A Nanobody Interface with UPF0201 Protein ENN54_02605

A surface that mixes charged side chains, exposed backbone and small hydrophobic patches poses a chemical problem: a binder must cover the nonpolar parts while replacing the hydrogen bonds that polar groups give up with water. The site considered here, on UPF0201 protein ENN54_02605 from Candidatus Thermoplasmatota, was such a surface, built from helices, loops and strands.

Target sequence: MEVSISAPVSATEDPERVKSAICNLFPEAAVQAHPDRLEASAHSLDMFRELLKKQQIRDTARQVLRHARRDHHLAFALNKQAAYAGAVNFAVVGHPLGVIQVTVEAEDPEALIDWLTEI

Starting nanobody (VHH): QVQLQESGGGLVQSGGSLRLSCAASRNISDFLAMGWYRQAPGNQRELVASITRVGNTLYVDSVKGRFTISRDIAENTVYLQMNSLNPEDTAVYYCKGISWSGWTQDIYWGKGTQVTVSS

Here is the predicted structure of the unmutated complex.
Amino acid sequence: MEVSISAPVSATEDPERVKSAICNLFPEAAVQAHPDRLEASAHSLDMFRELLKKQQIRDTARQVLRHARRDHHLAFALNKQAAYAGAVNFAVVGHPLGVIQVTVEAEDPEALIDWLTEI
Amino acid sequence: QVQLQESGGGLVQSGGSLRLSCAASRNISDFLAMGWYRQAPGNQRELVASITRVGNTLYVDSVKGRFTISRDIAENTVYLQMNSLNPEDTAVYYCKGISWSGWTQDIYWGKGTQVTVSS
């Protein structure tokens, strides 16, 4: 599976905190810095899945992810401050400093959602 | 520059325990994530356990409940406690650290320590 991650870095933000936020949720991601954003790639959602379990938000995540499903992609947004604190929180569009955008290429997005949110 | 030095490997009988140590040449709180990987002959290097800067942990399913990753910031060391070892755990174990320098993600590997589990 291919996981693509993108997050803006505004002039008022500390880039190191945005890097830490991404790595807290995707510790194996290869992160690449650009002048106004971070992009990252990973091959695993294992930490993300573990955090959904530990935080006891699998039912909420299932609902969010099913509404966010695309044809062969699963696309969702995460709160940057929560990620910096090590937690998953699904973001609402319109955050002033942007969100962590995650896109997962998957042949069967419904099976992926079931796996992510399964006990 | 940054060096990671593993120790604690060796030969152990099935059912036994080992504790691996990874001493870092810099403050481990500067790493965004650290982890243990292993490679058996003929296989690809695989994740065993990881710990993020905020303390999120992940284990591969085959070691869950038997292995514990931990760290001691004062000793600048990451540990892997391995209990209930079986011959399938035989591999070279590598310590990995992820940090940042300027614009790039820096990945550091130890040289590895052999763990051999006999019947």
């Amino acid at each position: 599976m291919e996981v693509s991650i993108s997050a803006p870095v505004s002039a008022t933000e500390d880039p190191e905190r945005v890097k830490s936020a991404i790595c807290n949720l995707f510790p194996e991601a290869a992160v690449q810095a650009h002048p106004d954003r971070l992009e990252a790639s990973a091959h695993s959602l294992d930490m993300f899945r573990e955090l959904l379990k530990k935080q006891q938000i699998r039912d909420t995540a299932r609902q969010v992810l099913r509404h966010a499903r695309r044809d062969h992609h699963l696309a969702f947004a995460l709160n940057k401050q929560a990620a910096y604190a090590g937690a998953v929180n699904f973001a609402v569009v319109g955050h002033p400093l942007g969100v962590i955008q995650v896109t997962v290429e998957a042949e069967d997005p419904e099976a992926l959602i079931d796996w992510l949110t399964e006990i | 520059q940054v060096q990671l030095q593993e120790s604690g490997g060796g030969l152990v009988q099935s059912g036994g325990s080992l504790r691996l140590s990874c001493a870092a040449s810099r403050n481990i709180s500067d790493f965004l994530a650290m982890g243990w990987y292993r490679q058996a002959p003929g296989n690809q290097r695989e994740l065993v356990a990881s710990i993020t800067r905020v303390g999120n942990t992940l284990y591969v399913d085959s070691v869950k409940g038997r292995f514990t990753i931990s760290r001691d910031i004062a000793e600048n060391t990451v540990y892997l406690q391995m209990n209930s070892l079986n011959p399938e755990d035989t591999a070279v174990y590598y310590c990995k650290g992820i940090s940042w320098s300027g614009w790039t993600q820096d990945i550091y590997w130890g040289k590895g320590t052999q763990v051999t589990v006999s019947s």

All structures and binding effects described here were computed and would need experiments to confirm them. Numbering is sequential along each chain rather than by an antibody scheme, and residues belong to the nanobody unless assigned to the target. Each candidate was made from, and compared with, the parent sequence, the best design up to that point.

1. Q105N shortened Gln105 in CDR3, which hydrogen-bonded to the target's backbone at Ala29 and Val31. Following this substitution, the target was predicted to be bound about as well as before, and the parent sequence was kept. Asn105 preserved those bonds and touched target Ala30, suggesting that either amide could reach this stretch of backbone.

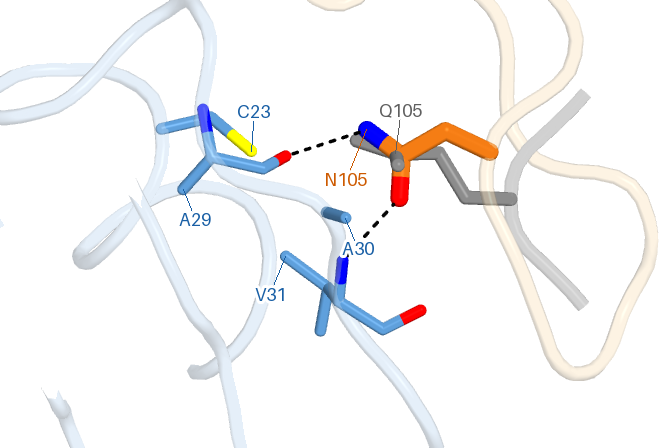
Q105N beside target Cys23, Ala29, Ala30 and Val31, with the old side chain gray, the new one orange and target residues blue. Throughout, dashed lines are the polar contacts of just the one model drawn; only those that persist from model to model count as bonds in the text.

2. L32W and G102L enlarged Leu32 in CDR1, which lay against target Lys19, Ser20 and Cys23, and Gly102 in CDR3, whose backbone hydrogen-bonded to that lysine. The modelled grip loosened greatly, and the candidate was dropped. No reliable binding arrangement emerged; either larger side chain might have crowded the target's helix.

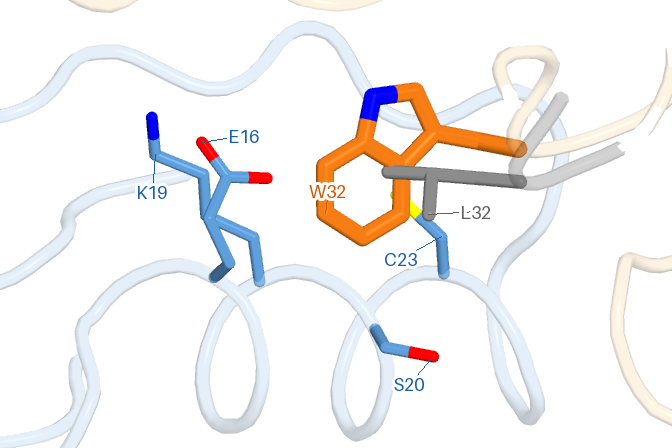
L32W near target Glu16, Lys19, Ser20 and Cys23.

3. L58A trimmed Leu58 in CDR2, which contacted target Asp46, Met47 and Glu50. The substitution raised predicted affinity, and this candidate became the parent sequence. Ala58 still touched Asp46 and Met47, while the nanobody's Ala33 and Ser50 gained contact with target Pro27, and Thr52 with Met47. In this background, the smaller side chain may have let neighboring residues settle closer.

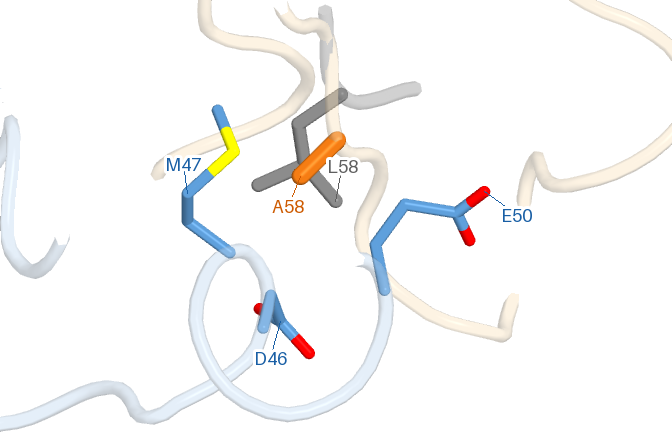
L58A near target Asp46, Met47 and Glu50.

4. L32Q, A58L and W103F altered Leu32 against target Cys23, Ala58 against target Asp46 and Met47, and Trp103 of CDR3 against target Ala33. Following these substitutions, predicted binding was far weaker, and none was kept. Each new residue retained those partners, and Gln32 hydrogen-bonded to target Ser20. However, the contacts gained with L58A disappeared, possibly because leucine had returned.

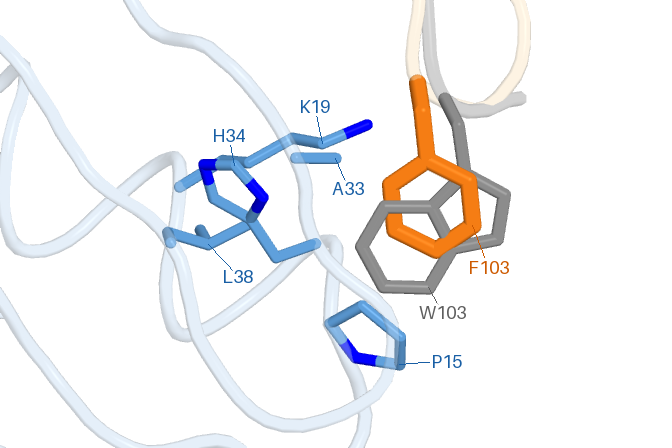
W103F near target Pro15, Lys19, Ala33, His34 and Leu38.

5. L32Q and W103F again replaced the residues touching target Cys23 and Ala33, this time leaving Ala58 intact. The computed grip loosened, and the parent sequence stood. Gln32 bonded to target Ser20, while Phe103 only grazed target Lys19 and Ala33. The milder loss than in candidate 4 implied that Leu58 had been costly there.

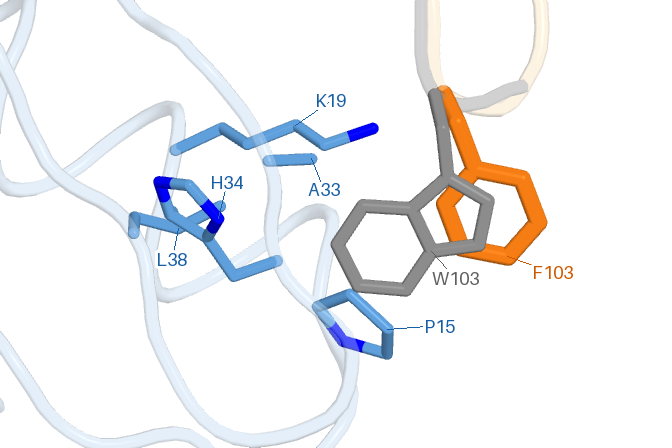
W103F with target Pro15, Lys19, Ala33, His34 and Leu38.

6. L32Q alone put an amide in place of the leucine contacting target Cys23. It lowered predicted affinity and was not retained. Gln32 touched Cys23 and hydrogen-bonded to target Ser20, a bond that perhaps failed to repay the cost of stripping water from the amide. This substitution could account for much of the loss in candidate 5.

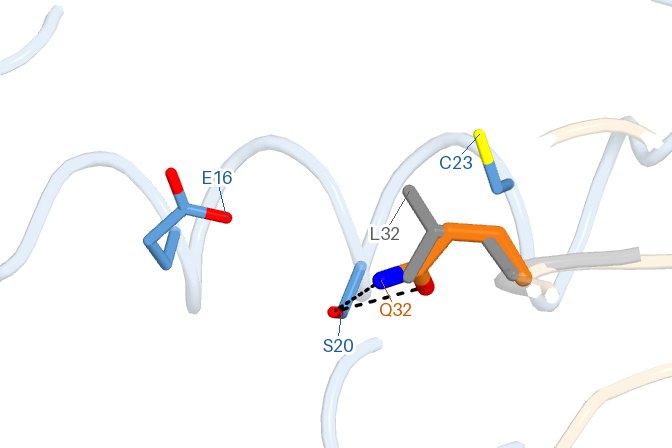
L32Q near target Glu16, Ser20 and Cys23.

7. A33L extended Ala33 in CDR1, which rested against target Pro27. Following the substitution, binding was expected to be far poorer, so the parent sequence remained. The complex could not be modelled with confidence. Leucine may not have fitted with its neighbors unchanged, but no contacts were available to show this.

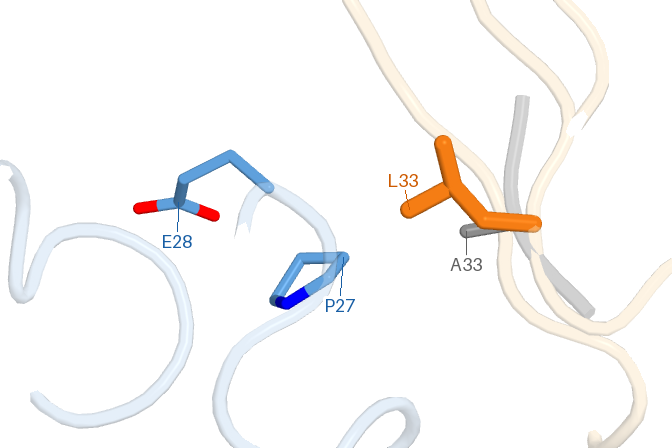
A33L near target Pro27 and Glu28.

8. L32G, A58L and Y59R changed Leu32 at target Cys23, Ala58 at target Asp46 and Met47, and Tyr59 of CDR2, which brushed Asp46. The predicted grip loosened sharply, and the candidate was set aside. Gly32 scarcely reached Cys23, Leu58 kept alanine's partners, and Arg59 found no stable partner. Lost packing plausibly outweighed new polar bonds to target Ser20 and Glu28.

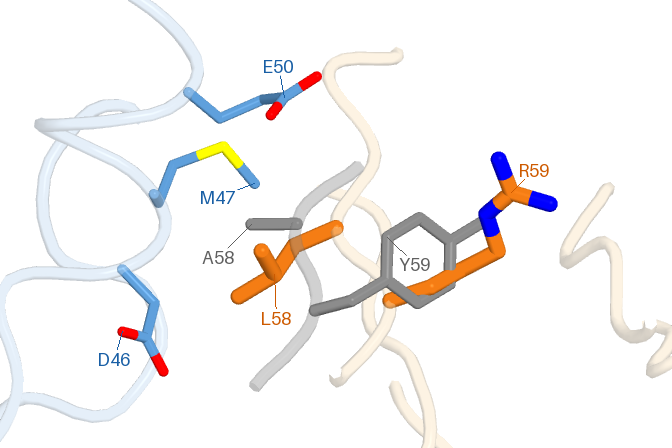
A58L and Y59R near target Asp46, Met47 and Glu50.

9. L32I and I98L exchanged isomers at Leu32, against target Cys23, and at Ile98 of CDR3, which lightly touched target Pro27. The pair greatly lowered predicted affinity and was discarded. No dependable model of the complex resulted. Since size and hydrophobicity were conserved, branching probably mattered at one or both positions.

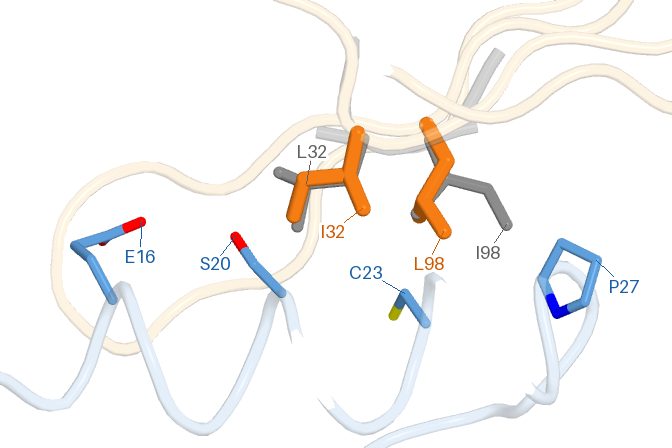
L32I and I98L near target Glu16, Ser20, Cys23 and Pro27.

10. L32Q, A33L and Q105K replaced Leu32 at target Cys23, Ala33 at target Pro27, and Gln105 at the target's Ala29 and Val31 backbone. Following these substitutions, the target was predicted to be bound better, and all were carried forward. Gln32 now hydrogen-bonded to the target's Cys23 backbone and Asn24, Leu33 covered its Pro27 and Glu28, and Lys105 bonded to its backbone at Glu28 and Ala29. Framework Tyr37 also gained a bond to Glu28. L32Q and A33L had each been unfavorable alone, so their value apparently depended on each other or on Lys105.

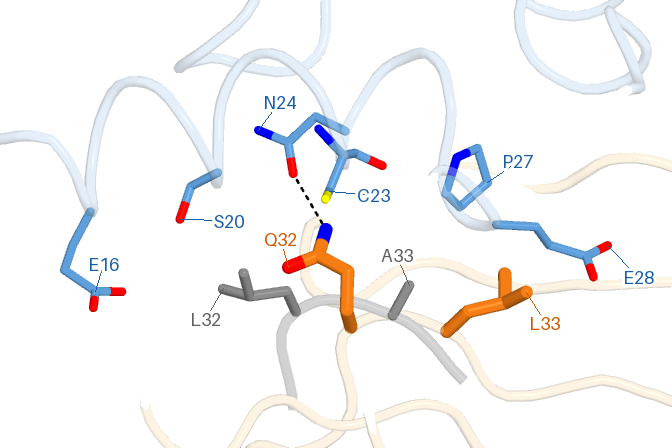
L32Q and A33L near target Glu16, Ser20, Cys23, Asn24, Pro27 and Glu28.

11. L33I, K96P and G102P altered Leu33 over target Pro27 and Glu28, Lys96 of CDR3 in a salt bridge with Glu28, and Gly102, whose backbone bonded to target Lys19. The modelled grip became far looser, and the parent sequence was kept. The nanobody could not be placed reliably. Proline lacks both lysine's charge and glycine's flexibility, so either proline might have contributed, as might Ile33.

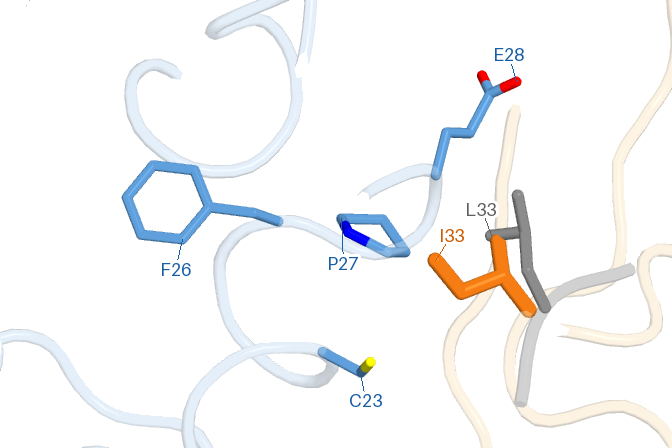
L33I, laid onto the earlier design's pose, near target Cys23, Phe26, Pro27 and Glu28.

12. Q32E put a carboxylate in place of the amide that bonded to the target's Cys23 backbone and Asn24. It lowered predicted affinity steeply and was rejected. Glu32 made only faint contact with target Ser20, Cys23 and Asn24. Although similar in shape, charged glutamate cannot donate a hydrogen bond to a backbone carbonyl and is costly to bury, which likely explained the loss.

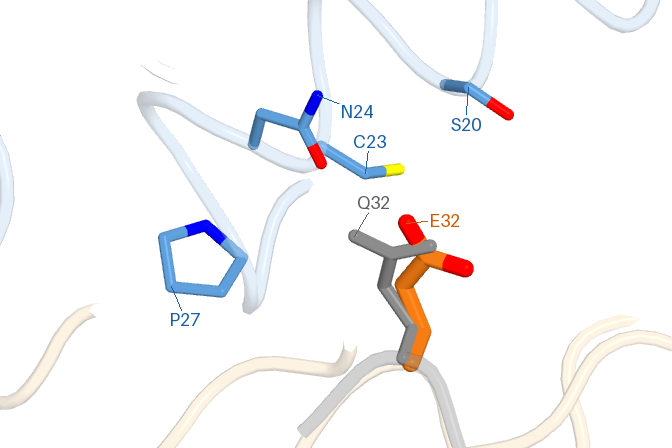
Q32E near target Ser20, Cys23, Asn24 and Pro27.

13. V54I and A58L enlarged two CDR2 residues: Val54, against target Asn24, and Ala58, against target Met47 and Glu50. Following this pair, predicted binding improved, giving a new parent sequence. Ile54 additionally reached target Gly86, Leu58 added target Asp46, and Trp100 and Trp103 gained target Ala30 and Val31, respectively. Broader packing probably helped, although neither substitution was isolated here. The preferred size at position 58 may have depended on its surroundings.

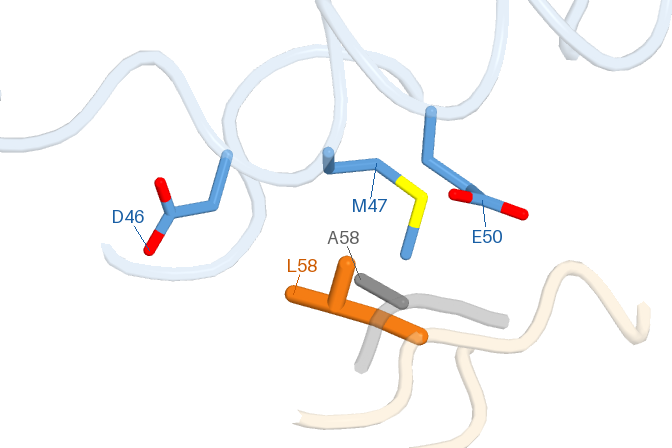
A58L near target Asp46, Met47 and Glu50.

14. Q32Y, L33I and I54T replaced Gln32 at target Cys23 and Asn24, Leu33 at target Pro27 and Glu28, and Ile54 at target Asn24 and Gly86. The computed grip loosened greatly, and none was adopted. Tyr32 hydrogen-bonded to target Ser20 instead, Ile33 lost Glu28, and Thr54 lost Asn24. Framework Lys64 also lost its salt bridge with target Glu50, so the cost may have been widely shared.

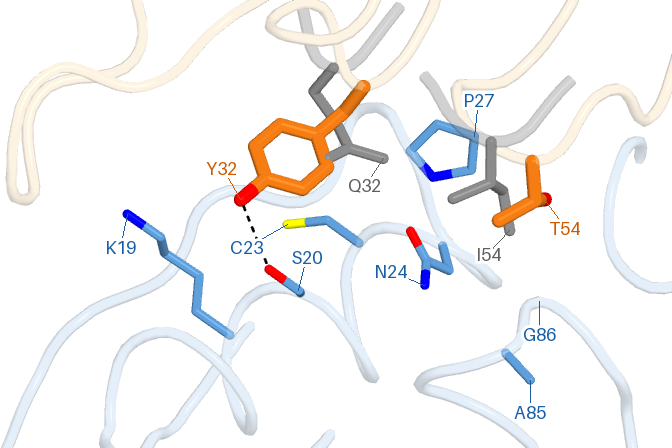
Q32Y and I54T near target Lys19, Ser20, Cys23, Asn24, Pro27, Ala85 and Gly86.

15. T57I and I107V changed Thr57 in CDR2, which skimmed target Met47, Glu50 and Lys54, and Ile107 in CDR3, which had no lasting target contact. The pair left predicted affinity about unchanged, and the parent sequence stayed. Ile57 merely brushed Met47 and Glu50, and Val107 remained unengaged, consistent with both positions being peripheral.

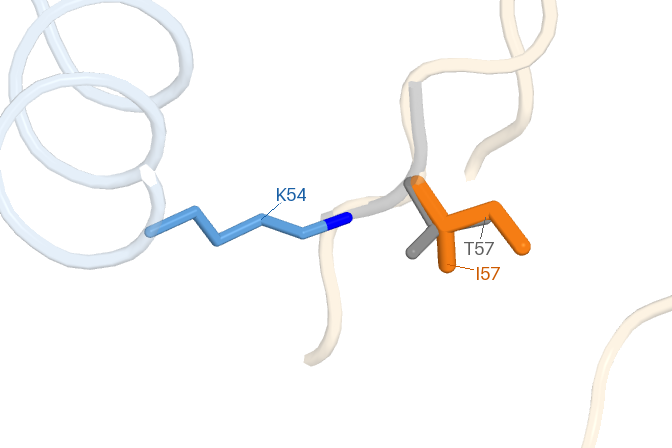
T57I near target Lys54.

16. I54H and T57Y introduced rings at Ile54, against target Asn24 and Gly86, and at Thr57, loosely beside target Met47, Glu50 and Lys54. Following these substitutions, predicted binding was far weaker, and the parent sequence was retained. His54 hydrogen-bonded to the target's Asn24 and Tyr84 backbone, while Tyr57 remained marginal. However, Asn56 lost target Met47, and Leu58 and Lys64 lost Glu50, suggesting that one or both rings displaced CDR2.

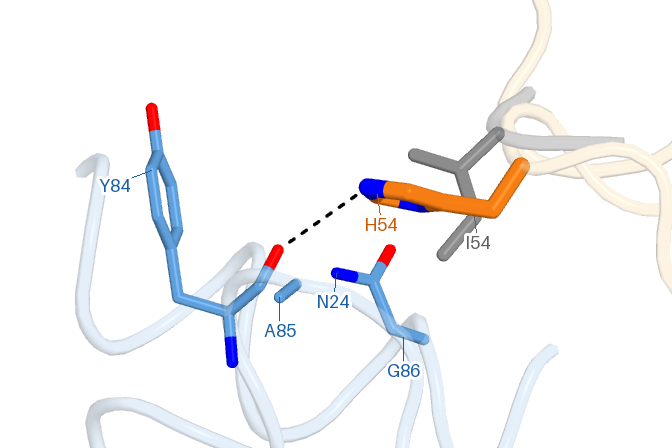
I54H near target Asn24, Tyr84, Ala85 and Gly86.

Candidate 13 was the best overall, with a confidently modelled interface and far better predicted binding than the starting nanobody. It carried L32Q, A33L, V54I and Q105K, with position 58 back at leucine.

Final sequence: QVQLQESGGGLVQSGGSLRLSCAASRNISDFQLMGWYRQAPGNQRELVASITRIGNTLYVDSVKGRFTISRDIAENTVYLQMNSLNPEDTAVYYCKGISWSGWTKDIYWGKGTQVTVSS

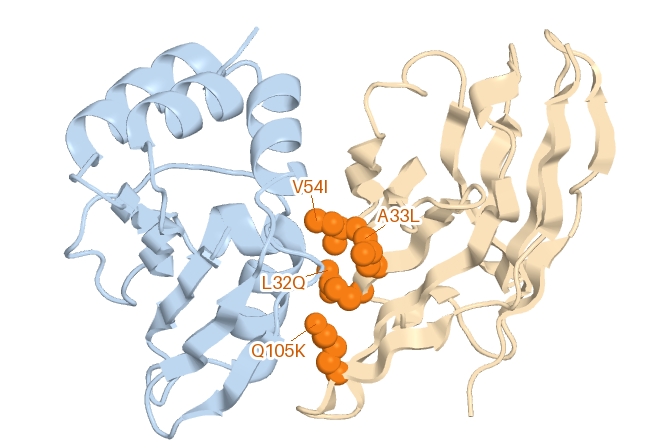
The final complex, with the target pale blue, the nanobody pale orange and side chains differing from the start as orange spheres.

The predictions favored a neutral amide at position 32 for the target's Cys23 backbone and Asn24, leucine at 33 over its Pro27 and Glu28, and lysine at 105 for the adjoining backbone, provided these came together. Tyr37 and Lys96 supplied polar partners for target Glu28. In CDR2, the favored combination was aliphatic Ile54 against target Asn24 and Gly86 with Leu58 across target Asp46, Met47 and Glu50, supported by the Lys64 salt bridge. In CDR3, Trp100 and Trp103 covered the surface around target Lys19 and Val31, with Gly102 bonding to that lysine.

The predictions disfavored a negative charge at position 32. They also disfavored combinations containing aromatic, glycine or isoleucine residues at 32, isoleucine at 33, polar residues at 54, proline at 96, or replacements for Gly102, although individual effects there remained unresolved. Extra hydrogen bonds were not enough when packing or existing polar contacts were lost.